Antibody Fv variants against a DUF2635 domain-containing protein

Target, a DUF2635 domain-containing protein from Gammaproteobacteria: IGASMTQAVTVRPVQGRLILMPERDFQPVPAEGVLVERNAFYARAIKQGDLEVVPDAPAATPVPAV

Starting Fv, numbered sequentially along each chain: VH: QVQLQESGPGLVKPSETLSLTCTVSGGSSPISDEDWGWIRQPPGKGLEWIGSILGAEITKYNPSLKSRVTISVDTSKNQFSLKMNSMTAADTAVYYCARIEVITLEDPSGGQVSYFDYWGQGTLVTVSS VL: QSALTQPPSVSGAPGQRVAISCTGSSADGGPIHGFHWYQQLPRTAPKLLIYGNTERASGVPDRFSGSQSGTSASLVITGLQPEDEADYFCQSLRVGPSPFVFGTGTKVTVL

A model of the two together, with the target as the first chain:
Amino acid sequence: IGASMTQAVTVRPVQGRLILMPERDFQPVPAEGVLVERNAFYARAIKQGDLEVVPDAPAATPVPAV
Amino acid sequence: QVQLQESGPGLVKPSETLSLTCTVSGGSSPISDEDWGWIRQPPGKGLEWIGSILGAEITKYNPSLKSRVTISVDTSKNQFSLKMNSMTAADTAVYYCARIEVITLEDPSGGQVSYFDYWGQGTLVTVSS
Amino acid sequence: QSALTQPPSVSGAPGQRVAISCTGSSADGGPIHGFHWYQQLPRTAPKLLIYGNTERASGVPDRFSGSQSGTSASLVITGLQPEDEADYFCQSLRVGPSPFVFGTGTKVTVL
């Protein structure tokens, strides 16, 4: 939280792949996309082609505080 | 080749805090870039996931334990740690640290799966007065 | 509860085939996704045996094989050998707050 310097990005699954969001009780990344912090977990998923970055999609929502 | 080794006390008194450390060696990546977990096994029983730290930022804990558990990473020492407070006799178990590996399945269901590809040797923790 | 169900024990003579089932329950909520298997020799740590339903970990002989059908998986050992006497655990990923779900464990006895 307060110490993070990572930027938030909107991501969605490539080809309907099932990718679980650890910070959201391992719920699936929705097909329309979701705003996440670009930490090592999401950066690896993007690099591996499991998630794709969606440029400024209006449906994206911020990661909720827990 | 990644190797993990647990260290910490083998005996803990009831109500006190367990503190274990896992030392990681042989890896090519900083441990802050990888995913790590703690699992325990009561004597003669099955395996129970305690919690995980993913990319040194995301911590998740077994809901049955989460109020008592903290997992953290010390990158400078290549270590990650488990603290579990309020120990009871029911917490007597062998405690394992492990690396979490993530792959994407190529079958029609397609998706990301996670498993524990390297395990420490385990350390028995007994809770007794 | 959330554990994957395995038979408590199976046995076979040397050279025979044994199979271990691993079955998920929908009663615990979200889908089970992907199956992995661990071998735990007596008084040792678990060791990855099969990952991603069917892939053998490095150094695992081809007499070990895994398969999946729906919410169930199977580990098959052919040509059973005395050193295969161990506990075997499956593991899967379940959508929800306790995602790393282990099986109840199966003791394989070589007669």

All structures and binding effects described here are computed predictions, not measurements.

1. Heavy-chain L54F, in CDR-H2, is predicted to bind far better than the starting design and becomes the running best. Leucine lies against target Pro22 and Phe41, while phenylalanine keeps both and also reaches target Phe26. The larger, flat ring probably fills this nonpolar patch more completely.

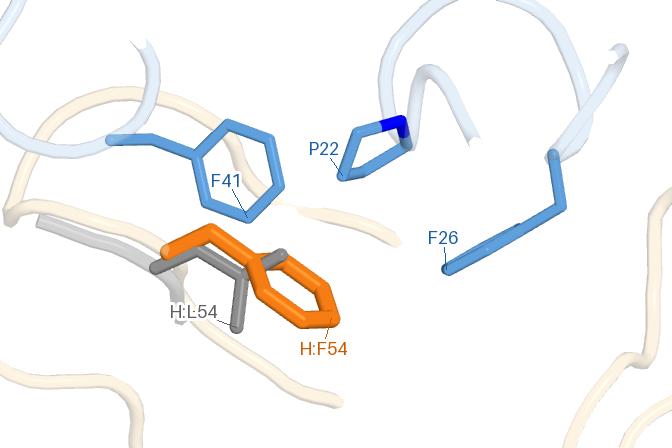
Heavy-chain L54F, with the old side chain in gray, the new one in orange, and target Pro22, Phe26 and Phe41 in blue. Throughout, dashed lines are the polar contacts of just the one model drawn; the discussion ignores those that don't recur across predictions.

2. Light-chain I32M, in CDR-L1, is predicted to be harmless but no improvement, and is not kept. Isoleucine contacts target Leu18, and the longer, more flexible methionine extends to target Leu20 and Pro28 as well. Touching more of the target here brings no evident benefit.

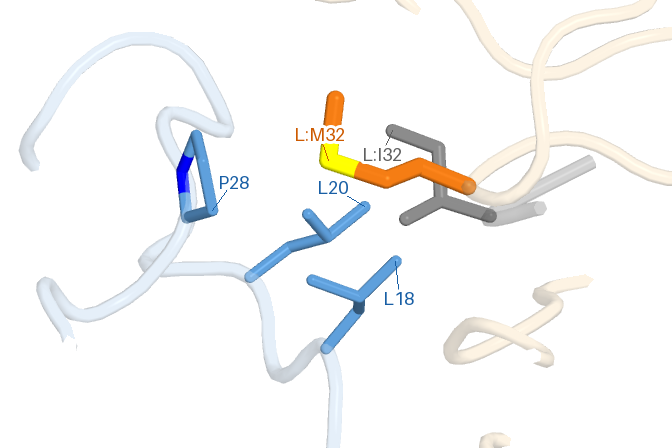
Light-chain I32M with target Leu18, Leu20 and Pro28.

3. Heavy-chain G55A and T104K with light-chain G96N and P97H are predicted to be very harmful together. In CDR-H3, Lys104 replaces a hydrogen bond to target Asp50 with a salt bridge, but sits close to target Arg17, which may repel it. Heavy-chain Ala55 settles against target Ala40 and Phe41, the CDR-L3 mutations leave their contacts with target Asp25 unchanged, and heavy-chain Gln112 loses its hydrogen bond to the target Leu20 backbone. No single mutation can be blamed.

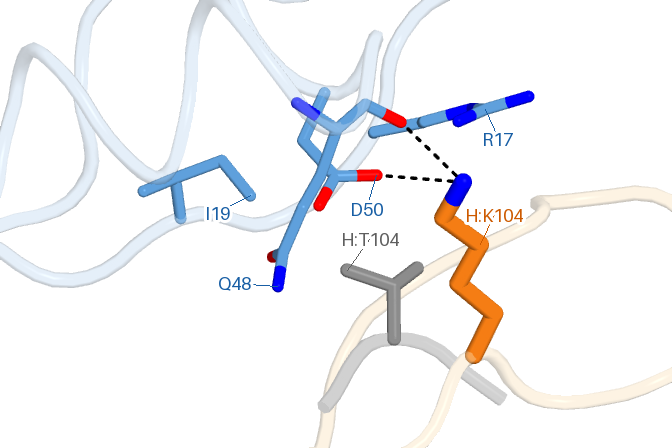
Heavy-chain T104K with target Arg17, Ile19, Gln48 and Asp50.

4. Light-chain L93W, in CDR-L3, underperforms the running best in silico. Tryptophan retains leucine's contact with target Leu20 and adds target Phe26. Other contacts also appear, but the hydrogen bond from heavy-chain Gln112 to target Leu20 disappears, suggesting that the bulky ring disturbs the neighboring loop.

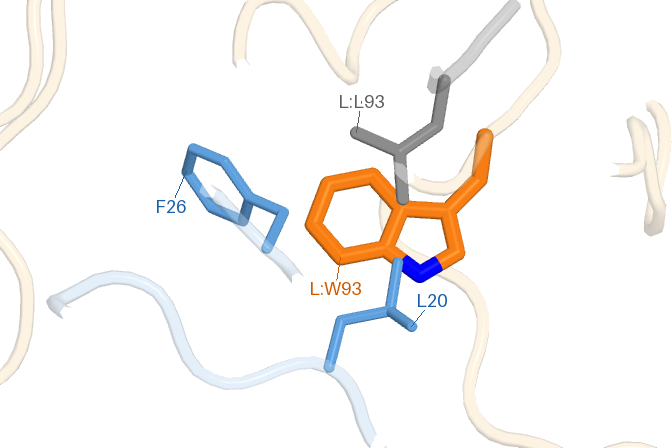
Light-chain L93W with target Leu20 and Phe26.

5. Heavy-chain Q112D, in CDR-H3, is predicted to bind far worse. Backbone pairing with target Leu18 and contact with target Ile19 survive, but the hydrogen bond to the target Leu20 backbone does not. Aspartate is shorter than glutamine, lacks its amide donor and brings a negative charge near target Asp50. Both the lost bond and repulsion probably contribute.

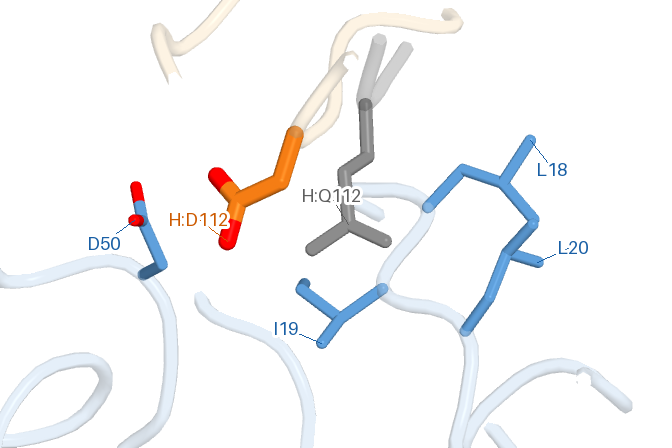
Heavy-chain Q112D with target Leu18, Ile19, Leu20 and Asp50.

6. The candidate carrying heavy-chain F54Y and G55W with light-chain P97H and F100Q underperforms by a wide margin in silico. In CDR-H2, Trp55 spreads over target Pro22, Glu23, Asn39 and Phe41. Heavy-chain residue 54 loses target Phe41, and heavy-chain Ile58 and Lys60 lose target Pro22, so tryptophan may be displacing its neighbors. The mutated CDR-L3 positions also give up faint contacts with target Asp25 and Phe26, and these effects cannot be separated.

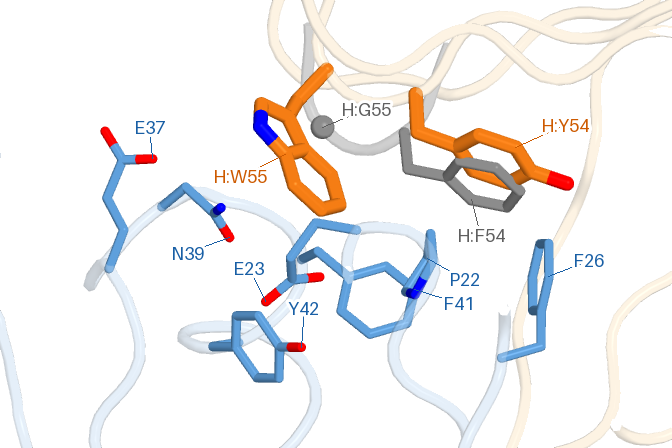
Heavy-chain G55W and F54Y with target residues including Pro22, Glu23, Phe26, Asn39 and Phe41.

7. Heavy-chain F54I and I58R, both in CDR-H2, are predicted to be strongly harmful. In the running best, Phe54 covers the nonpolar patch and Ile58 rests against target Pro22 and Glu23. The mutations remove a ring and introduce a charge there, but the complex cannot be modelled reliably, so the new contacts are unknown.

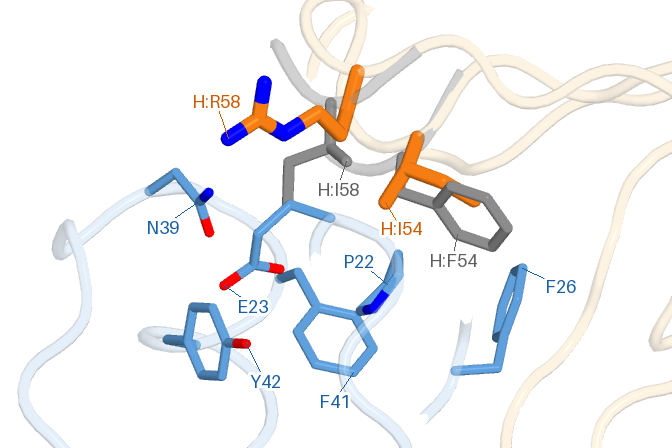
Heavy-chain I58R and F54I with target residues including Pro22, Glu23, Phe26 and Phe41.

8. With heavy-chain D35W and I58K and light-chain V95F and P97H, the Fv is predicted to bind much worse. No dependable binding arrangement emerges. The mutations remove the CDR-H1 carboxylate that pairs with target Arg44 and alter side chains that meet target Pro22, Glu23, Asp25 and Gln27. Any of these changes could matter.

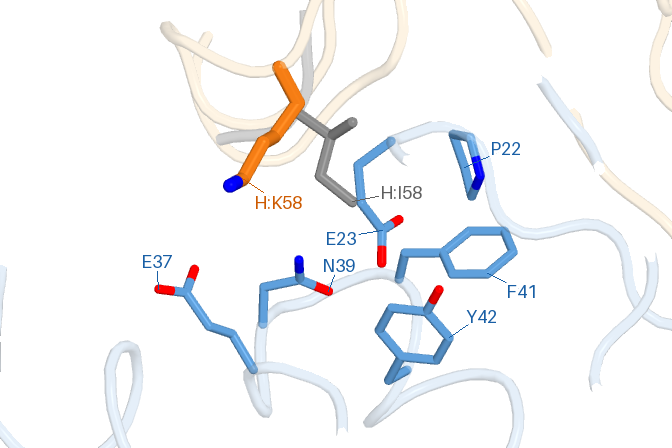
Heavy-chain I58K with target residues including Pro22, Glu23 and Phe41.

9. Heavy-chain D33Q and F54I, combined with light-chain V95A and G96Y, greatly underperform in silico. Beforehand, heavy-chain Asp33 in CDR-H1 and light-chain Gly96 make backbone hydrogen bonds to target Arg44 and Asp25, respectively. Replacing glycine could strain CDR-L3, and the smaller side chains at heavy-chain 54 and light-chain 95 could loosen packing. The modelled complex is too uncertain to support either explanation.

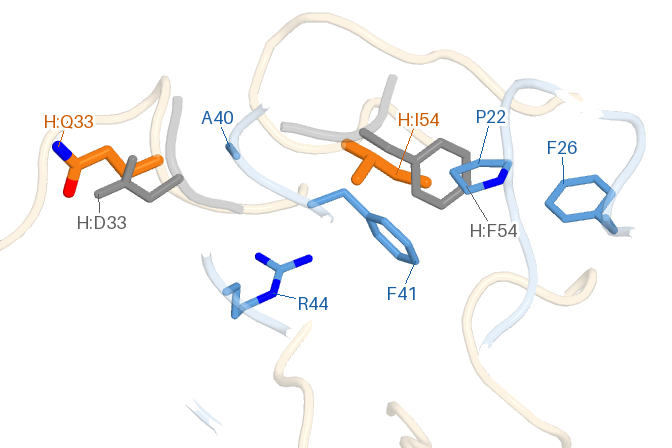
Heavy-chain F54I and D33Q with target Pro22, Phe26, Ala40, Phe41 and Arg44.

10. Heavy-chain G55V with light-chain G96H is predicted to be very harmful. The CDR-H2 glycine only grazes target Ala40 and Phe41, while the CDR-L3 glycine pairs with the target Asp25 backbone. Larger residues may crowd these sites or restrict the loop conformations, although the candidate yields no reliable placement from which to judge.

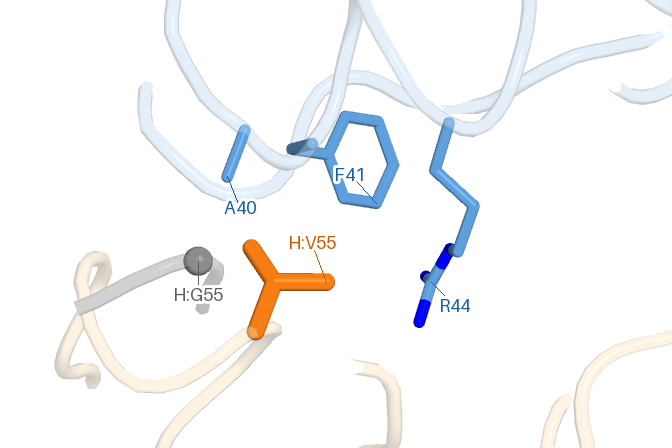
Heavy-chain G55V with target Ala40, Phe41 and Arg44.

11. The candidate with heavy-chain D35F and E57H is predicted to bind worse. In CDR-H1, Phe35 trades the salt bridge to target Arg44 for packing against target Ala40, Phe41 and Arg44, and in CDR-H2, residue 57 largely withdraws from target Asn39. Heavy-chain Glu34 and Glu101 take over pairing with the arginine, so the cost may lie elsewhere: heavy-chain Phe54 loses target Phe41, and heavy-chain Gln112 loses its bond to target Leu20.

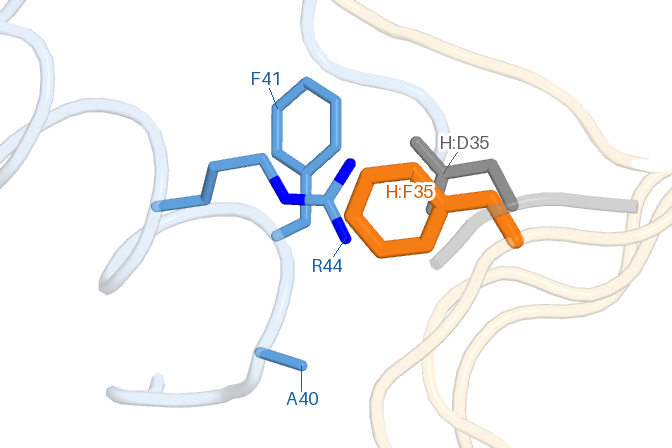
Heavy-chain D35F with target Ala40, Phe41 and Arg44.

12. Heavy-chain I58K alone is predicted to bind far worse. Isoleucine contacts target Pro22 and Glu23, whereas the lysine variant cannot be placed with any certainty. Despite the nearby glutamate, this CDR-H2 site appears to prefer nonpolar packing to a positive charge. The mutation could be enough to account for candidate 8.

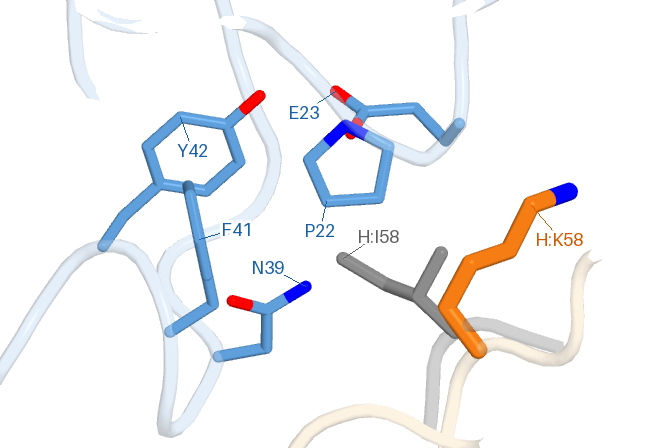
Heavy-chain I58K with target Pro22, Glu23, Asn39, Phe41 and Tyr42.

13. Heavy-chain E34D with F54I underperforms in silico. Either acid at CDR-H1 position 34 only brushes target Arg44, and heavy-chain Ile54 still meets target Pro22, Phe26 and Phe41, so the local contacts do not explain the result. Hydrogen bonds are lost from heavy-chain Gln112 to target Leu20 and from light-chain Gly96 to target Asp25, which may reflect a shifted fit.

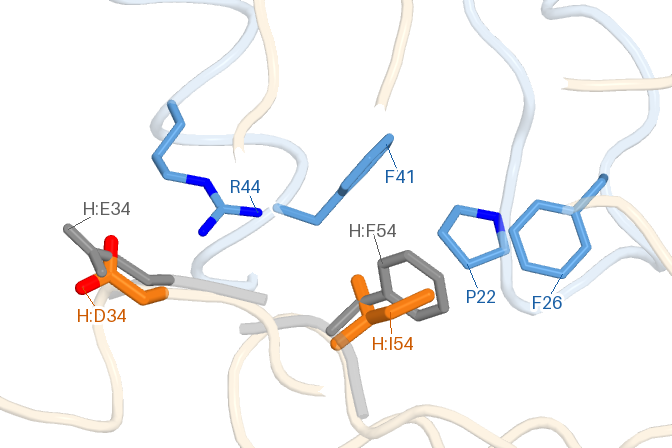
Heavy-chain F54I and E34D with target Pro22, Phe26, Phe41 and Arg44.

14. Heavy-chain D35S, G55L and T104Y with light-chain V95Q are predicted to be harmful. In the heavy chain, Ser35 cannot keep the salt bridge to target Arg44, and Leu55 moves onto target Ala40, Phe41 and Arg44 as Phe54 loses target Phe41. Heavy-chain Tyr104 hydrogen-bonds to the target Leu18 backbone instead of Asp50, and light-chain residue 95 shifts from target Gln27 to Leu20 and Pro28. The gains apparently fail to offset the losses.

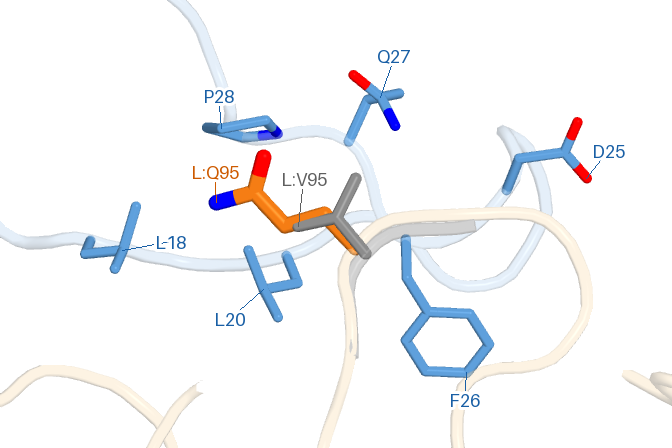
Light-chain V95Q with target residues including Leu20, Gln27 and Pro28.

15. Heavy-chain F54Y alone is predicted to bind worse. Both rings contact target Pro22, Phe26 and Phe41, so no lost partner accounts for the difference. A plausible cause is the cost of burying a polar hydroxyl in a nonpolar patch.

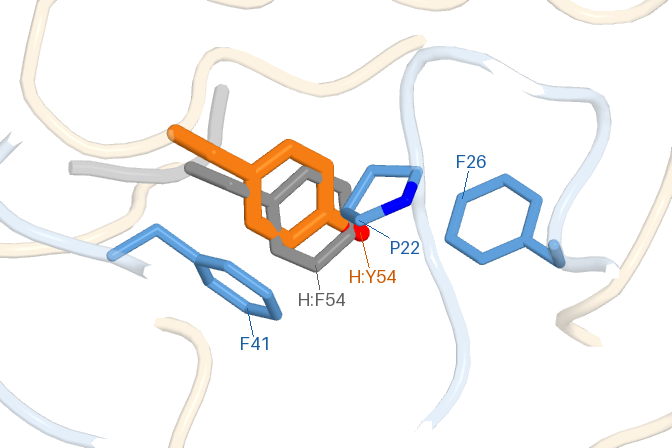
Heavy-chain F54Y with target Pro22, Phe26 and Phe41.

16. Heavy-chain F54P underperforms severely in silico, and its position on the target is unresolved. Proline removes the aromatic surface that spans target Pro22, Phe26 and Phe41. It also constrains the backbone and lacks an amide hydrogen, which may distort CDR-H2.

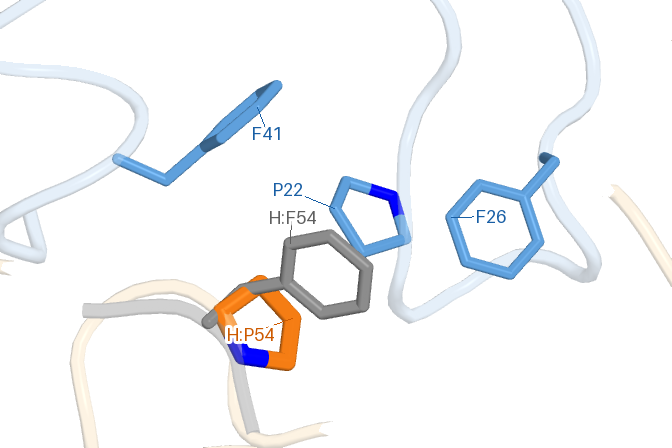
Heavy-chain F54P with target Pro22, Phe26 and Phe41.

17. Heavy-chain G111E with light-chain P99G is predicted to be helpful, and both join heavy-chain L54F in the running best. In CDR-H3, Glu111 supplies a side chain to lie against target Leu18, which glycine hardly reaches, while Gly99 in CDR-L3 gives up most of proline's contact with target Phe26. Light-chain His33 gains target Leu20, and heavy-chain Ile58 gains target Phe41. Added packing or a more flexible CDR-L3 could be responsible, as neither mutation is tested alone.

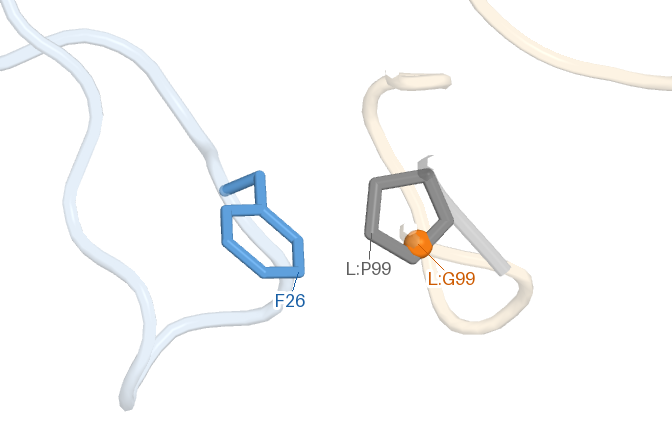
Light-chain P99G with target Phe26.

18. The candidate with heavy-chain F54V, G55A and S114F and light-chain T54S outperforms the running best in silico and replaces it. Heavy-chain Val54 keeps target Pro22 and Phe41 but releases Phe26. In CDR-H3, where serine made no lasting contact, Phe114 meets target Leu20, Phe26 and Phe41 and may take over the role of the lost ring. Heavy-chain Ala55 contacts target Asn39 and Ala40, and heavy-chain Glu57 now hydrogen-bonds to that asparagine. Light-chain residue 54, in CDR-L2, stays out of the interface. The individual contributions remain unresolved.

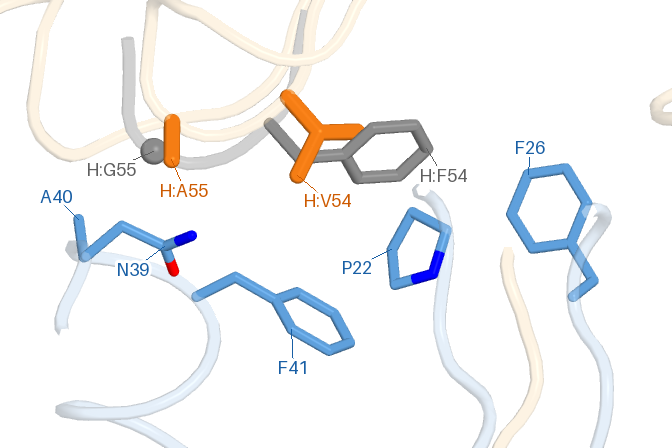
Heavy-chain F54V and G55A with target Pro22, Phe26, Asn39, Ala40 and Phe41.

Candidate 18 is the best overall and is predicted to bind far better than the starting design, with a confidently modelled interface. It carries heavy-chain L54V, G55A, G111E and S114F and light-chain T54S and P99G.

Final sequence: VH: QVQLQESGPGLVKPSETLSLTCTVSGGSSPISDEDWGWIRQPPGKGLEWIGSIVAAEITKYNPSLKSRVTISVDTSKNQFSLKMNSMTAADTAVYYCARIEVITLEDPSGEQVFYFDYWGQGTLVTVSS VL: QSALTQPPSVSGAPGQRVAISCTGSSADGGPIHGFHWYQQLPRTAPKLLIYGNSERASGVPDRFSGSQSGTSASLVITGLQPEDEADYFCQSLRVGPSGFVFGTGTKVTVL

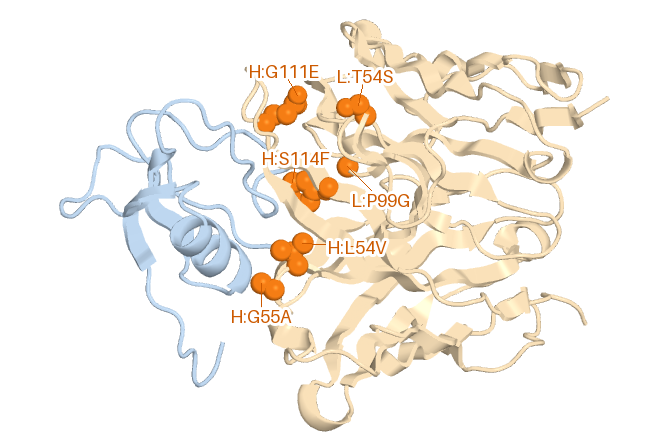
The final complex, with the target in pale blue, the Fv in pale orange and side chains that differ from the start as orange spheres.

The predictions favor nonpolar coverage of target Pro22, Phe26 and Phe41 that includes a phenylalanine, either at heavy-chain 54 or at heavy-chain 114 alongside Val54 and Ala55. Heavy-chain 58 is best left as a nonpolar isoleucine beside this patch.

Around it, the favored designs keep heavy-chain Asp35 paired with target Arg44, heavy-chain Lys60 with target Asp25, and heavy-chain Thr104 with target Asp50. They retain backbone pairing from heavy-chain Gly110 and Gln112 to target Leu18, and from light-chain Gly96 to target Asp25. The neutral amide of heavy-chain Gln112 also reaches the target Leu20 backbone, a bond that many underperforming candidates lose.

Single mutations argue against tyrosine or proline at heavy-chain 54, lysine at heavy-chain 58, aspartate at heavy-chain 112 and tryptophan at light-chain 93. Residues larger than alanine at heavy-chain 55, and replacements of heavy-chain Asp35 or Thr104 or light-chain Val95 or Gly96, also look unfavorable, though that evidence comes only from combinations. Overall, the predictions favor added packing that leaves the surrounding hydrogen bonds and salt bridges in place.